Target, an ABC transporter from Pseudomonadota (possibly a single domain): MDQVALKSLTVRENLLMSARAGIDGRREWTFDRVMATFPRLGERINNGGWQLSGGEQQMLTIGRALMTNPDLLILDEATEGLAPLIAMEIWRIVKEIRKTGIATVIVDKNHGAVTRICDRAMILVKGQVVFDGSSDEIRAQPELIQKHLGV

Starting design, a 92-residue minibinder: MAELEVTARAVTLYELLEALAEAIERERGRRVALVSSGRRLEGGERLGADPSFYVYHESSPDPDLDRIVELVAEAIAKAMSSPSSSLAVDDR

Predicted structure:
């Protein structure tokens, strides 16, 4: 179910073909819940994945992931290259996903946005862990970011 | 502490995350979904390269998931600090 498969199927087909009960046998994330969470996908429900904008394709990818009812969601630069308003919408949706009990790991270079939606962070610079602690500590120490990203 | 064993060859961070997801499902019985940008799928960050990036996570009321999240963050940090650009242990 890669990006290529996404493009060849409609939004409806992508979501329904991904549907699985969670490990506990429950289906907390249903087609209807995905449609309610991603109203932009509803507007494109019969469109093929190739007809979607990059932001809409990313929302579909997240929606497909949710249809599997995972215990853990890993987001790897999930908003890279997207318009700021679209990225903000995706981060709002990630907050909603976490309220359902799905654990999250986010790997991202956008420290400002992500530290506001996580309570814990690890900063790596040149392959070394230079910080491992609460997001509140990062927000309270803006020079921590400047020190390790500057010269 | 329970460990998470990764026996895959990975060149990029995305490949490492795929291997971690598979190991978590196999060893801890937890379903993992991995979401990436389109650009990361074509040529993600190489392991051992010298970039700065951040790993963020959220506390979970499920202590097993909370520990799994920590293990993922630690595995990423270990792999990125490797002098070579891979976490290759198995030659399959």
């Amino acid at each position: 179910m890669d990006q290529v498969a996404l493009k060849s199927l409609t939004v409806r087909e992508n979501l329904l073909m991904s549907a699985r009960a969670g490990i506990d046998g429950r289906r907390e994330w249903t087609f209807d819940r995905v449609m309610a969470t991603f109203p932009r996908l509803g507007e494109r429900i019969n469109n093929g994945g190739w007809q979607l904008s990059g932001g809409e394709q990313q929302m579909l990818t997240i929606g497909r992931a949710l249809m599997t009812n995972p215990d853990l969601l890993i987001l790897d630069e999930a908003t890279e290259g997207l318009a700021p308003l679209i990225a903000m919408e995706i981060w709002r949706i990630v907050k909603e996903i976490r309220k359902t009990g799905i654990a999250t790991v986010i790997v991202d270079k956008n420290h400002g946005a992500v530290t506001r939606i996580c309570d814990r962070a690890m900063i790596l610079v040149k392959g070394q862990v230079v910080f491992d602690g609460s997001s509140d500590e990062i927000r309270a120490q803006p020079e921590l970011i400047q020190k390790h990203l500057g010269v | 502490m329970a460990e998470l064993e990764v026996t895959a060859r990975a060149v990029t961070l995305y490949e490492l995350l795929e291997a971690l997801a598979e190991a978590i499902e196999r060893e801890r019985g937890r379903r993992v979904a991995l979401v990436s940008s389109g650009r990361r799928l074509e040529g993600g960050e190489r392991l051992g390269a010298d970039p700065s990036f951040y790993v963020y996570h959220e506390s979970s009321p499920d202590p097993d998931l909370d520990r799994i999240v920590e293990l993922v963050a630690e595995a990423i940090a270990k792999a990125m600090s490797s002098p070579s650009s891979s976490l290759a242990v198995d030659d399959r």

The site lay along the target's strands. The binder's first strand paired with target L72, I74 and D76, its second met target I106, and its third helix rested on target V105, M122 and L124. All structures and outcomes here were computed, and none came from an assay. Each step edited the template, meaning the best design so far.

In step 1, with D50I, P51E and S81R, predicted affinity stayed put, and the template was kept. In a binder loop, E51 made a backbone hydrogen bond to target K126, which proline had only grazed, while I50 found no partner. R81 added a bond to the target's G127 backbone, but the third helix lost contact with target D71.

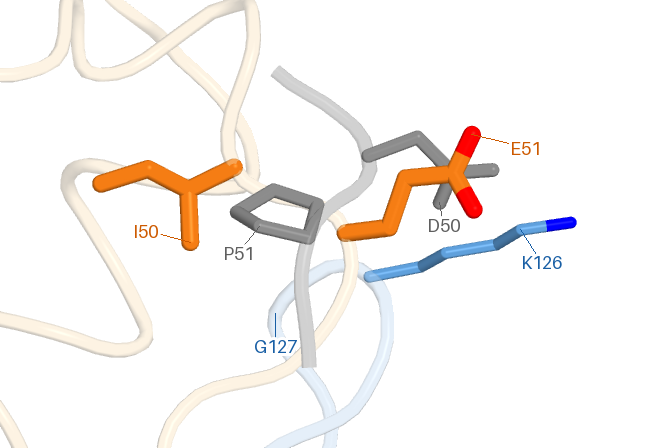
P51E and D50I near target K126 and G127, with old side chains gray, new ones orange and target residues blue. Each close-up shows one of several predicted models, with close polar atoms joined by dashes; a bond that most other predictions lack is treated as absent in the text.

In the presence of R30D, R31P and V35F, modelled binding was greatly diminished. R31 had anchored the first strand through hydrogen bonds to target A21, T68, D71 and L72, a job proline cannot do without a backbone NH or polar side chain. The pose shifted, carrying position 35 from target T61, I62 and L75 over to H111 and V114. The edits were dropped.

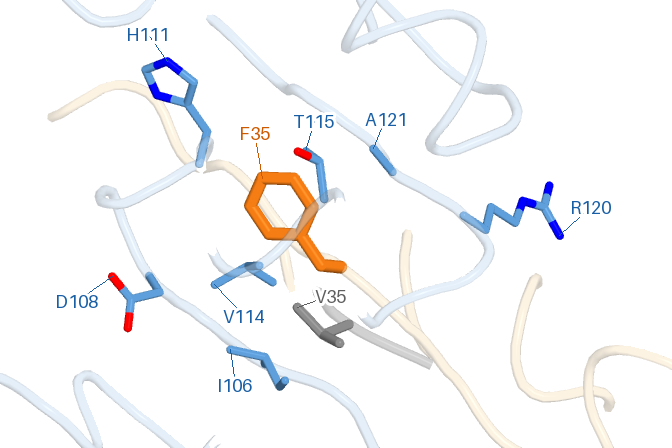
V35F with target I106, H111 and V114, the old binder overlaid on the new pose.

After S36A, P51E and Y56G, the binder showed a predicted gain in affinity and became the template. A36 packed against target D76, and E51 formed a salt bridge with target K109. G56 kept its backbone bond to target I106 while giving up contact with A121. Removing the ring may have let the second strand settle, since binder Y54 now reached target V114, but no edit was isolated.

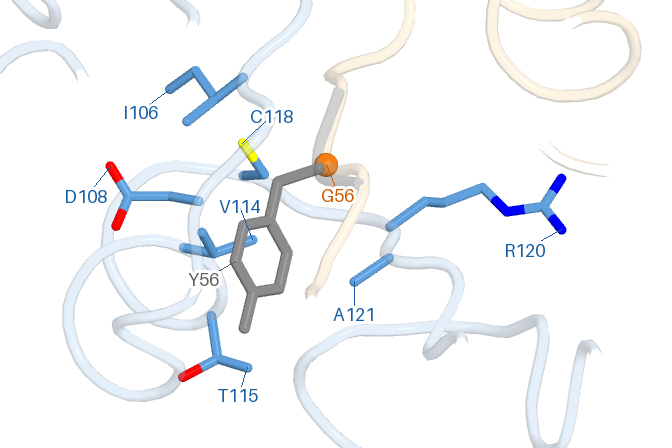
Y56G with target I106, V114 and A121.

With R40S, F53L and Y54L, affinity was expected to hold level, so the template stood. S40 lost the salt bridges to target D76 and E77. Both second-strand leucines kept their backbone bonds and much of the hydrophobic packing, including that on target L124, H111 and V114. Aromatic rings seemed dispensable here.

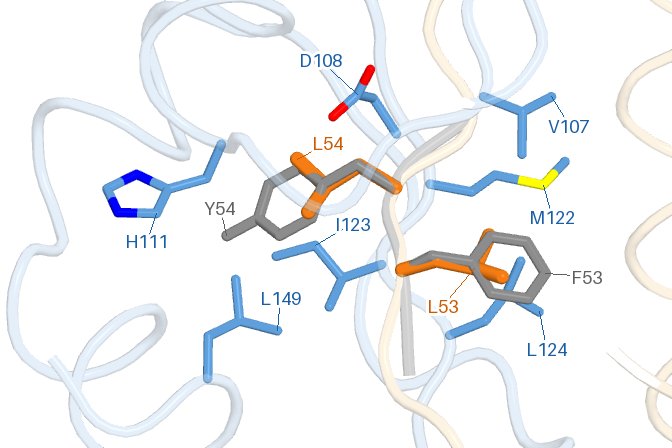
Y54L and F53L with target V107, H111, I123 and L124.

Given F53L, E58W and L65Q, binding appeared diminished in the model, and none was kept. W58 traded a salt bridge with target R98 for broader packing on V94, T104 and I117. Polar Q65 only skimmed target D71 and A103, where leucine had packed, and the bridge from binder E51 to target K109 disappeared. The tryptophan's extra surface did not make the combination pay.

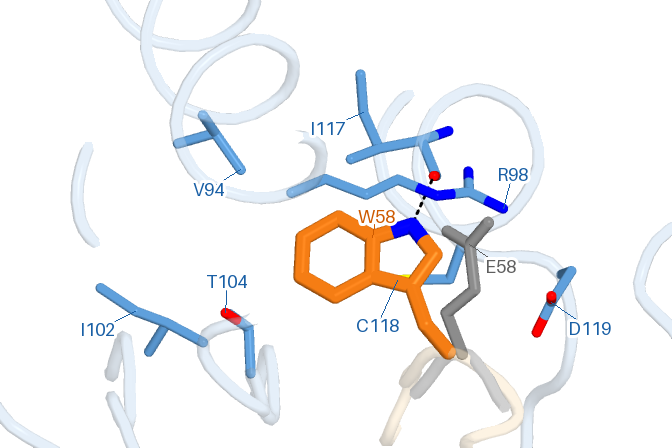
E58W with target V94, R98, T104 and I117.

After R31K, A33K, E58I and M80A, the binder had a computed loss in affinity, leaving the template unchanged. K33 took over R31's bonds to target A21, T68, D71 and L72, suggesting that the first strand had slipped by two residues. I58 gained a backbone bond to target T104, while the short A80 hardly reached target L124 and G127.

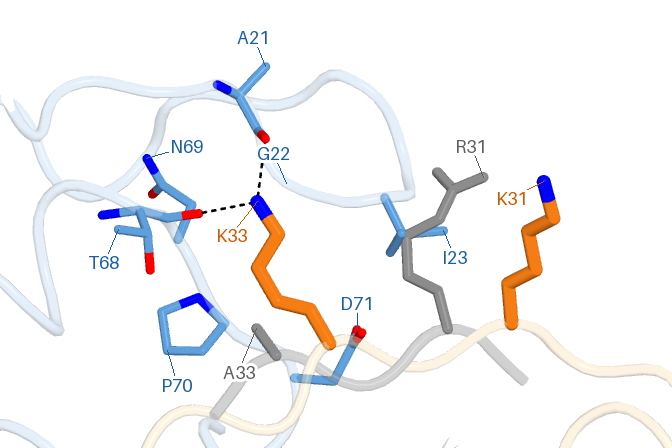
A33K and R31K with target A21, T68 and D71, the old binder overlaid on the new pose.

With R40S, S52V, Y54L and E58S, predicted affinity did not move, nor did the template. V52 extended its packing to target H148 and L149, L54 stayed on H111 and V114, and S58 bonded to the target's T104 backbone. Binder R39 and R46 picked up bridges to target E77 and D76, perhaps covering for the missing R40.

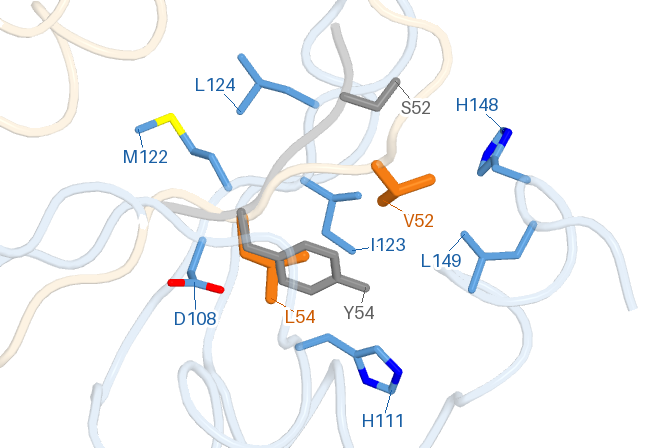
Y54L and S52V with target H111, H148 and L149.

In the presence of G29S, L34Q, D50R and S52Q, predicted binding fell sharply, and the set was discarded. The binder could not be placed reliably, so there were no new contacts to read. One possible cause was polar glutamine replacing L34, which had packed on hydrophobic target I74.

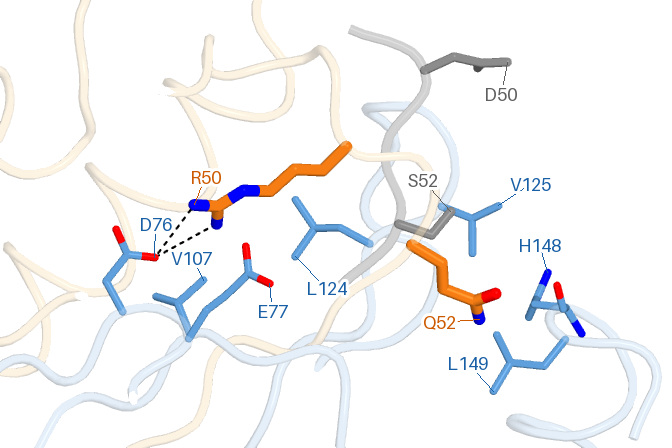
S52Q and D50R with target L124, V125 and L149.

After R30I, L41H and H57V, the binder was predicted to lose affinity relative to the template, which stayed. I30 still touched target D71, H41 added a hydrogen bond to target Q3, and V57 kept its backbone bonds to target D119 and R120. These contacts explained little, though neighbouring binder R31 lost packing on target G22 and T68.

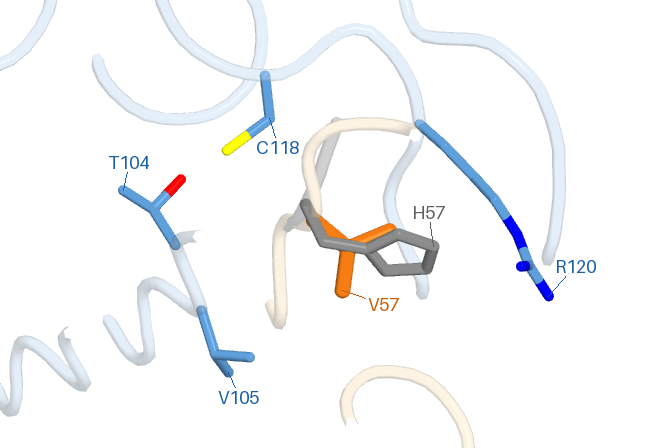
H57V with target V105 and R120.

With Y14N, R30N and D50W, computed affinity decreased, and the edits were left behind. N30 gained a hydrogen bond to target D71, and position 14 remained marginal. The bulky W50 only brushed target K126, whose positive charge probably suited aspartate better, and binder E51 lost its bridge to target K109.

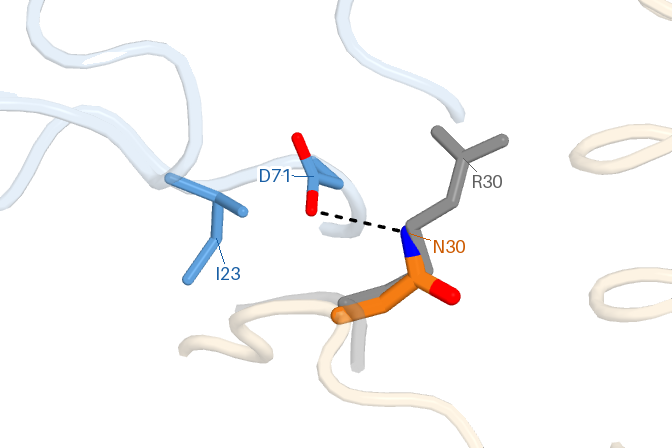
R30N with target I23 and D71.

Given R30L, A33M and A36V, modelled binding was weaker, so the template was retained. All three positions kept their partners, and M33 also reached target T68. Binder S37, however, lost its hydrogen bond to target E80. Larger side chains may have crowded the first strand, though the contacts gave no clear cause.

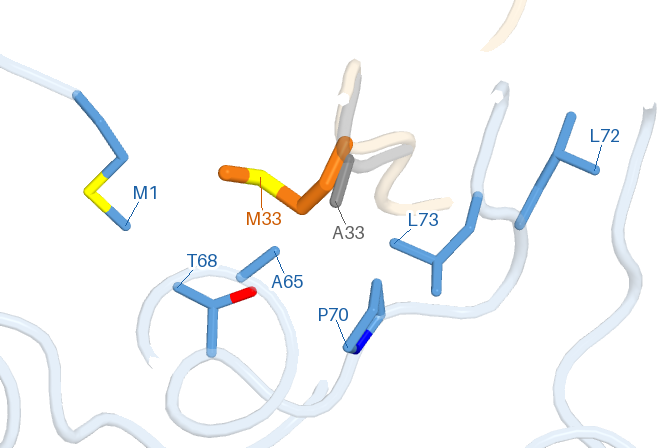
A33M with target A65, T68 and P70.

After A2V, L41R, E58A and S59F, the binder showed a predicted loss in affinity and was set aside. V2 stayed clear of the target, and R41 scarcely met target Q3. A58 gave up the bridge to target R98, while F59 packed on target D119 and R120, charged partners ill suited to a greasy ring. Contacts around the first strand also rearranged.

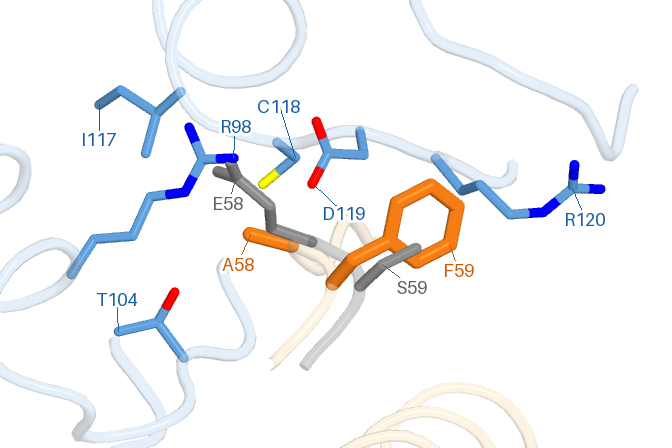
E58A and S59F with target R98, D119 and R120.

With L41R, Y54L, E58A and S81R, predicted affinity increased, and this design became the template. L54 held on to target H111, V114, I123 and L149. A58 removed a negative charge beside target D119 and this time made a backbone bond to target T104. Both arginines made only glancing contact. Every edit had already appeared in a tie or a loss, so the benefit seemed to depend on the combination.

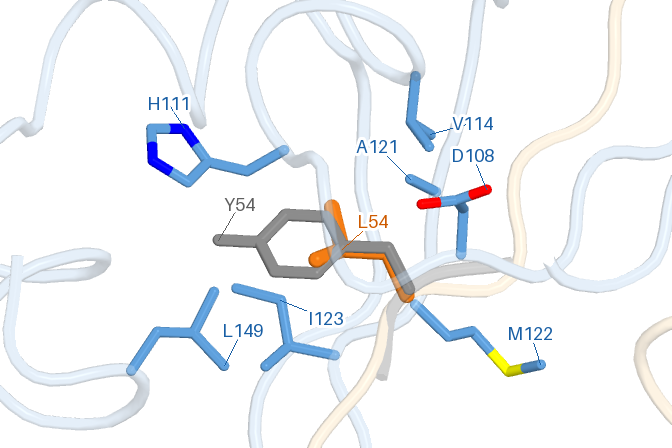
Y54L with target H111, V114, I123 and L149.

In the presence of Y14H, V32Q, S37K and L54V, modelled binding was much diminished, and nothing carried forward. Q32 lost target I74, K37 lost the hydrogen bond to target E80, and V54 fell short of target I123 and L149. H14 remained peripheral. Thinner hydrophobic packing on both strands probably contributed.

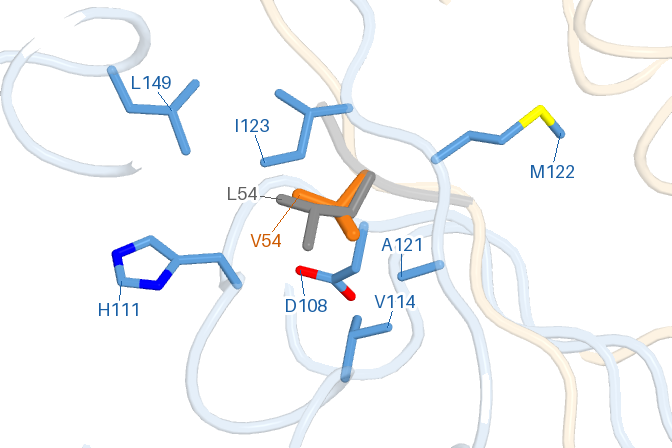
L54V with target H111, V114, I123 and L149.

After V55F, H57Q, S59R and L65H, the binder was expected to have lower affinity, and the template held. F55 exchanged target L124 for V105, and Q57 lost packing on target V105 and R120. R59 gave up serine's hydrogen bond to target R98 and put a positive charge near R120, a likely source of repulsion. H65 kept leucine's partners.

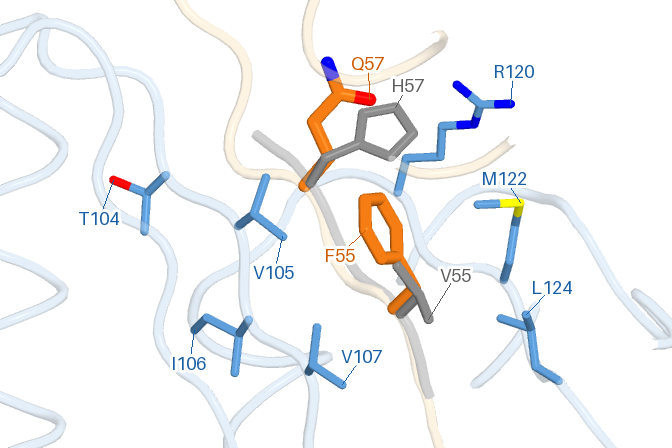
V55F and H57Q with target V105, R120 and L124.

With F53L, E70R and A73P, computed affinity stayed about the same, as did the template. L53 kept its backbone bond to target L124 but lost its packing, and R70 made no lasting contact. P73 met target M122, while binder I76 and A77 gained target L124, so the third helix may have compensated.

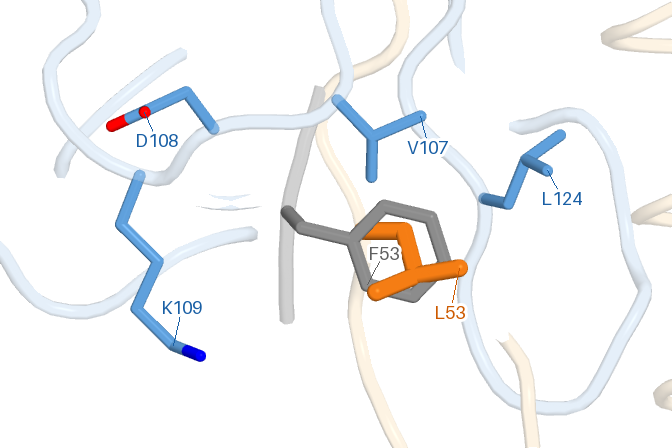
F53L with target V107 and L124.

Given V32Y, L34F, A49Q and V69I, predicted binding dropped steeply, and the edits were rejected. Y32 lost valine's contacts with target L72 and I74, although F34 still touched I74. I69 added target A103, and Q49 stayed at the fringe. The two rings may have been too bulky for the first strand.

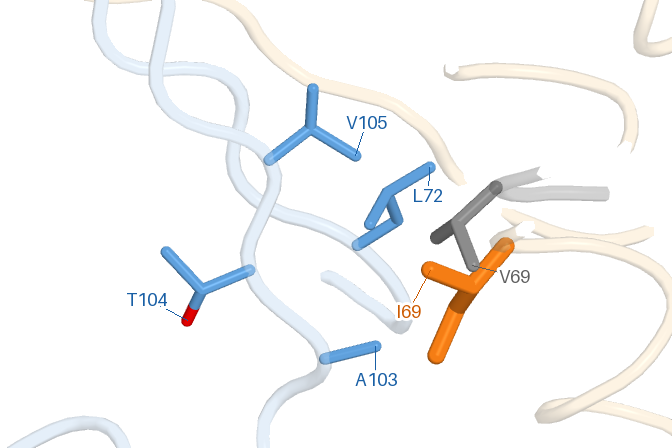
V69I with target A103 and V105.

The best design overall came from step 13 and carried S36A, L41R, P51E, Y54L, Y56G, E58A and S81R: MAELEVTARAVTLYELLEALAEAIERERGRRVALVASGRRREGGERLGADESFLVGHASSPDPDLDRIVELVAEAIAKAMRSPSSSLAVDDR

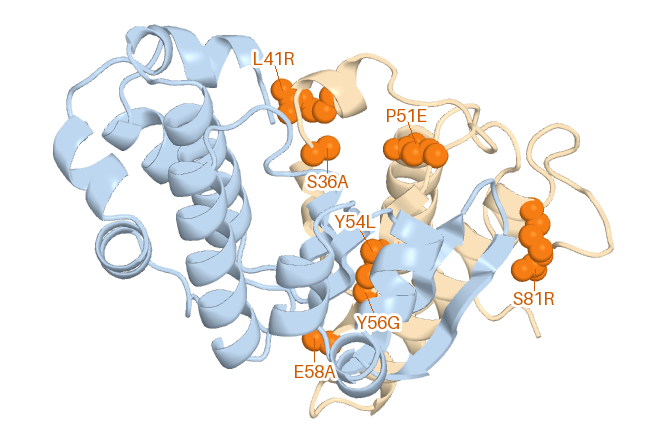
The final complex, with the target pale blue, the binder pale orange and changed side chains as orange spheres.

The predictions favored two binder strands paired with the target's backbone. On the first, they favored R31 as an anchor, aliphatic V32, L34 and V35 against target L72 to L75, and small residues at 33 and 36. On the second, they favored leucine or tyrosine at 54 against target H111, V114, I123 and L149, valine at 55, and small residues at 56, 58 and 59. Glutamate at 51 complemented target K109, while L65, V69 and M80 supplied hydrophobic packing from the third helix.

Because edits always came in groups, each preference remained an inference. The changes to avoid, as modelled, were replacing R31, putting polar or aromatic residues at 32 and 34, shortening 54 to valine, and adding bulk or positive charge at 59 beside target R120.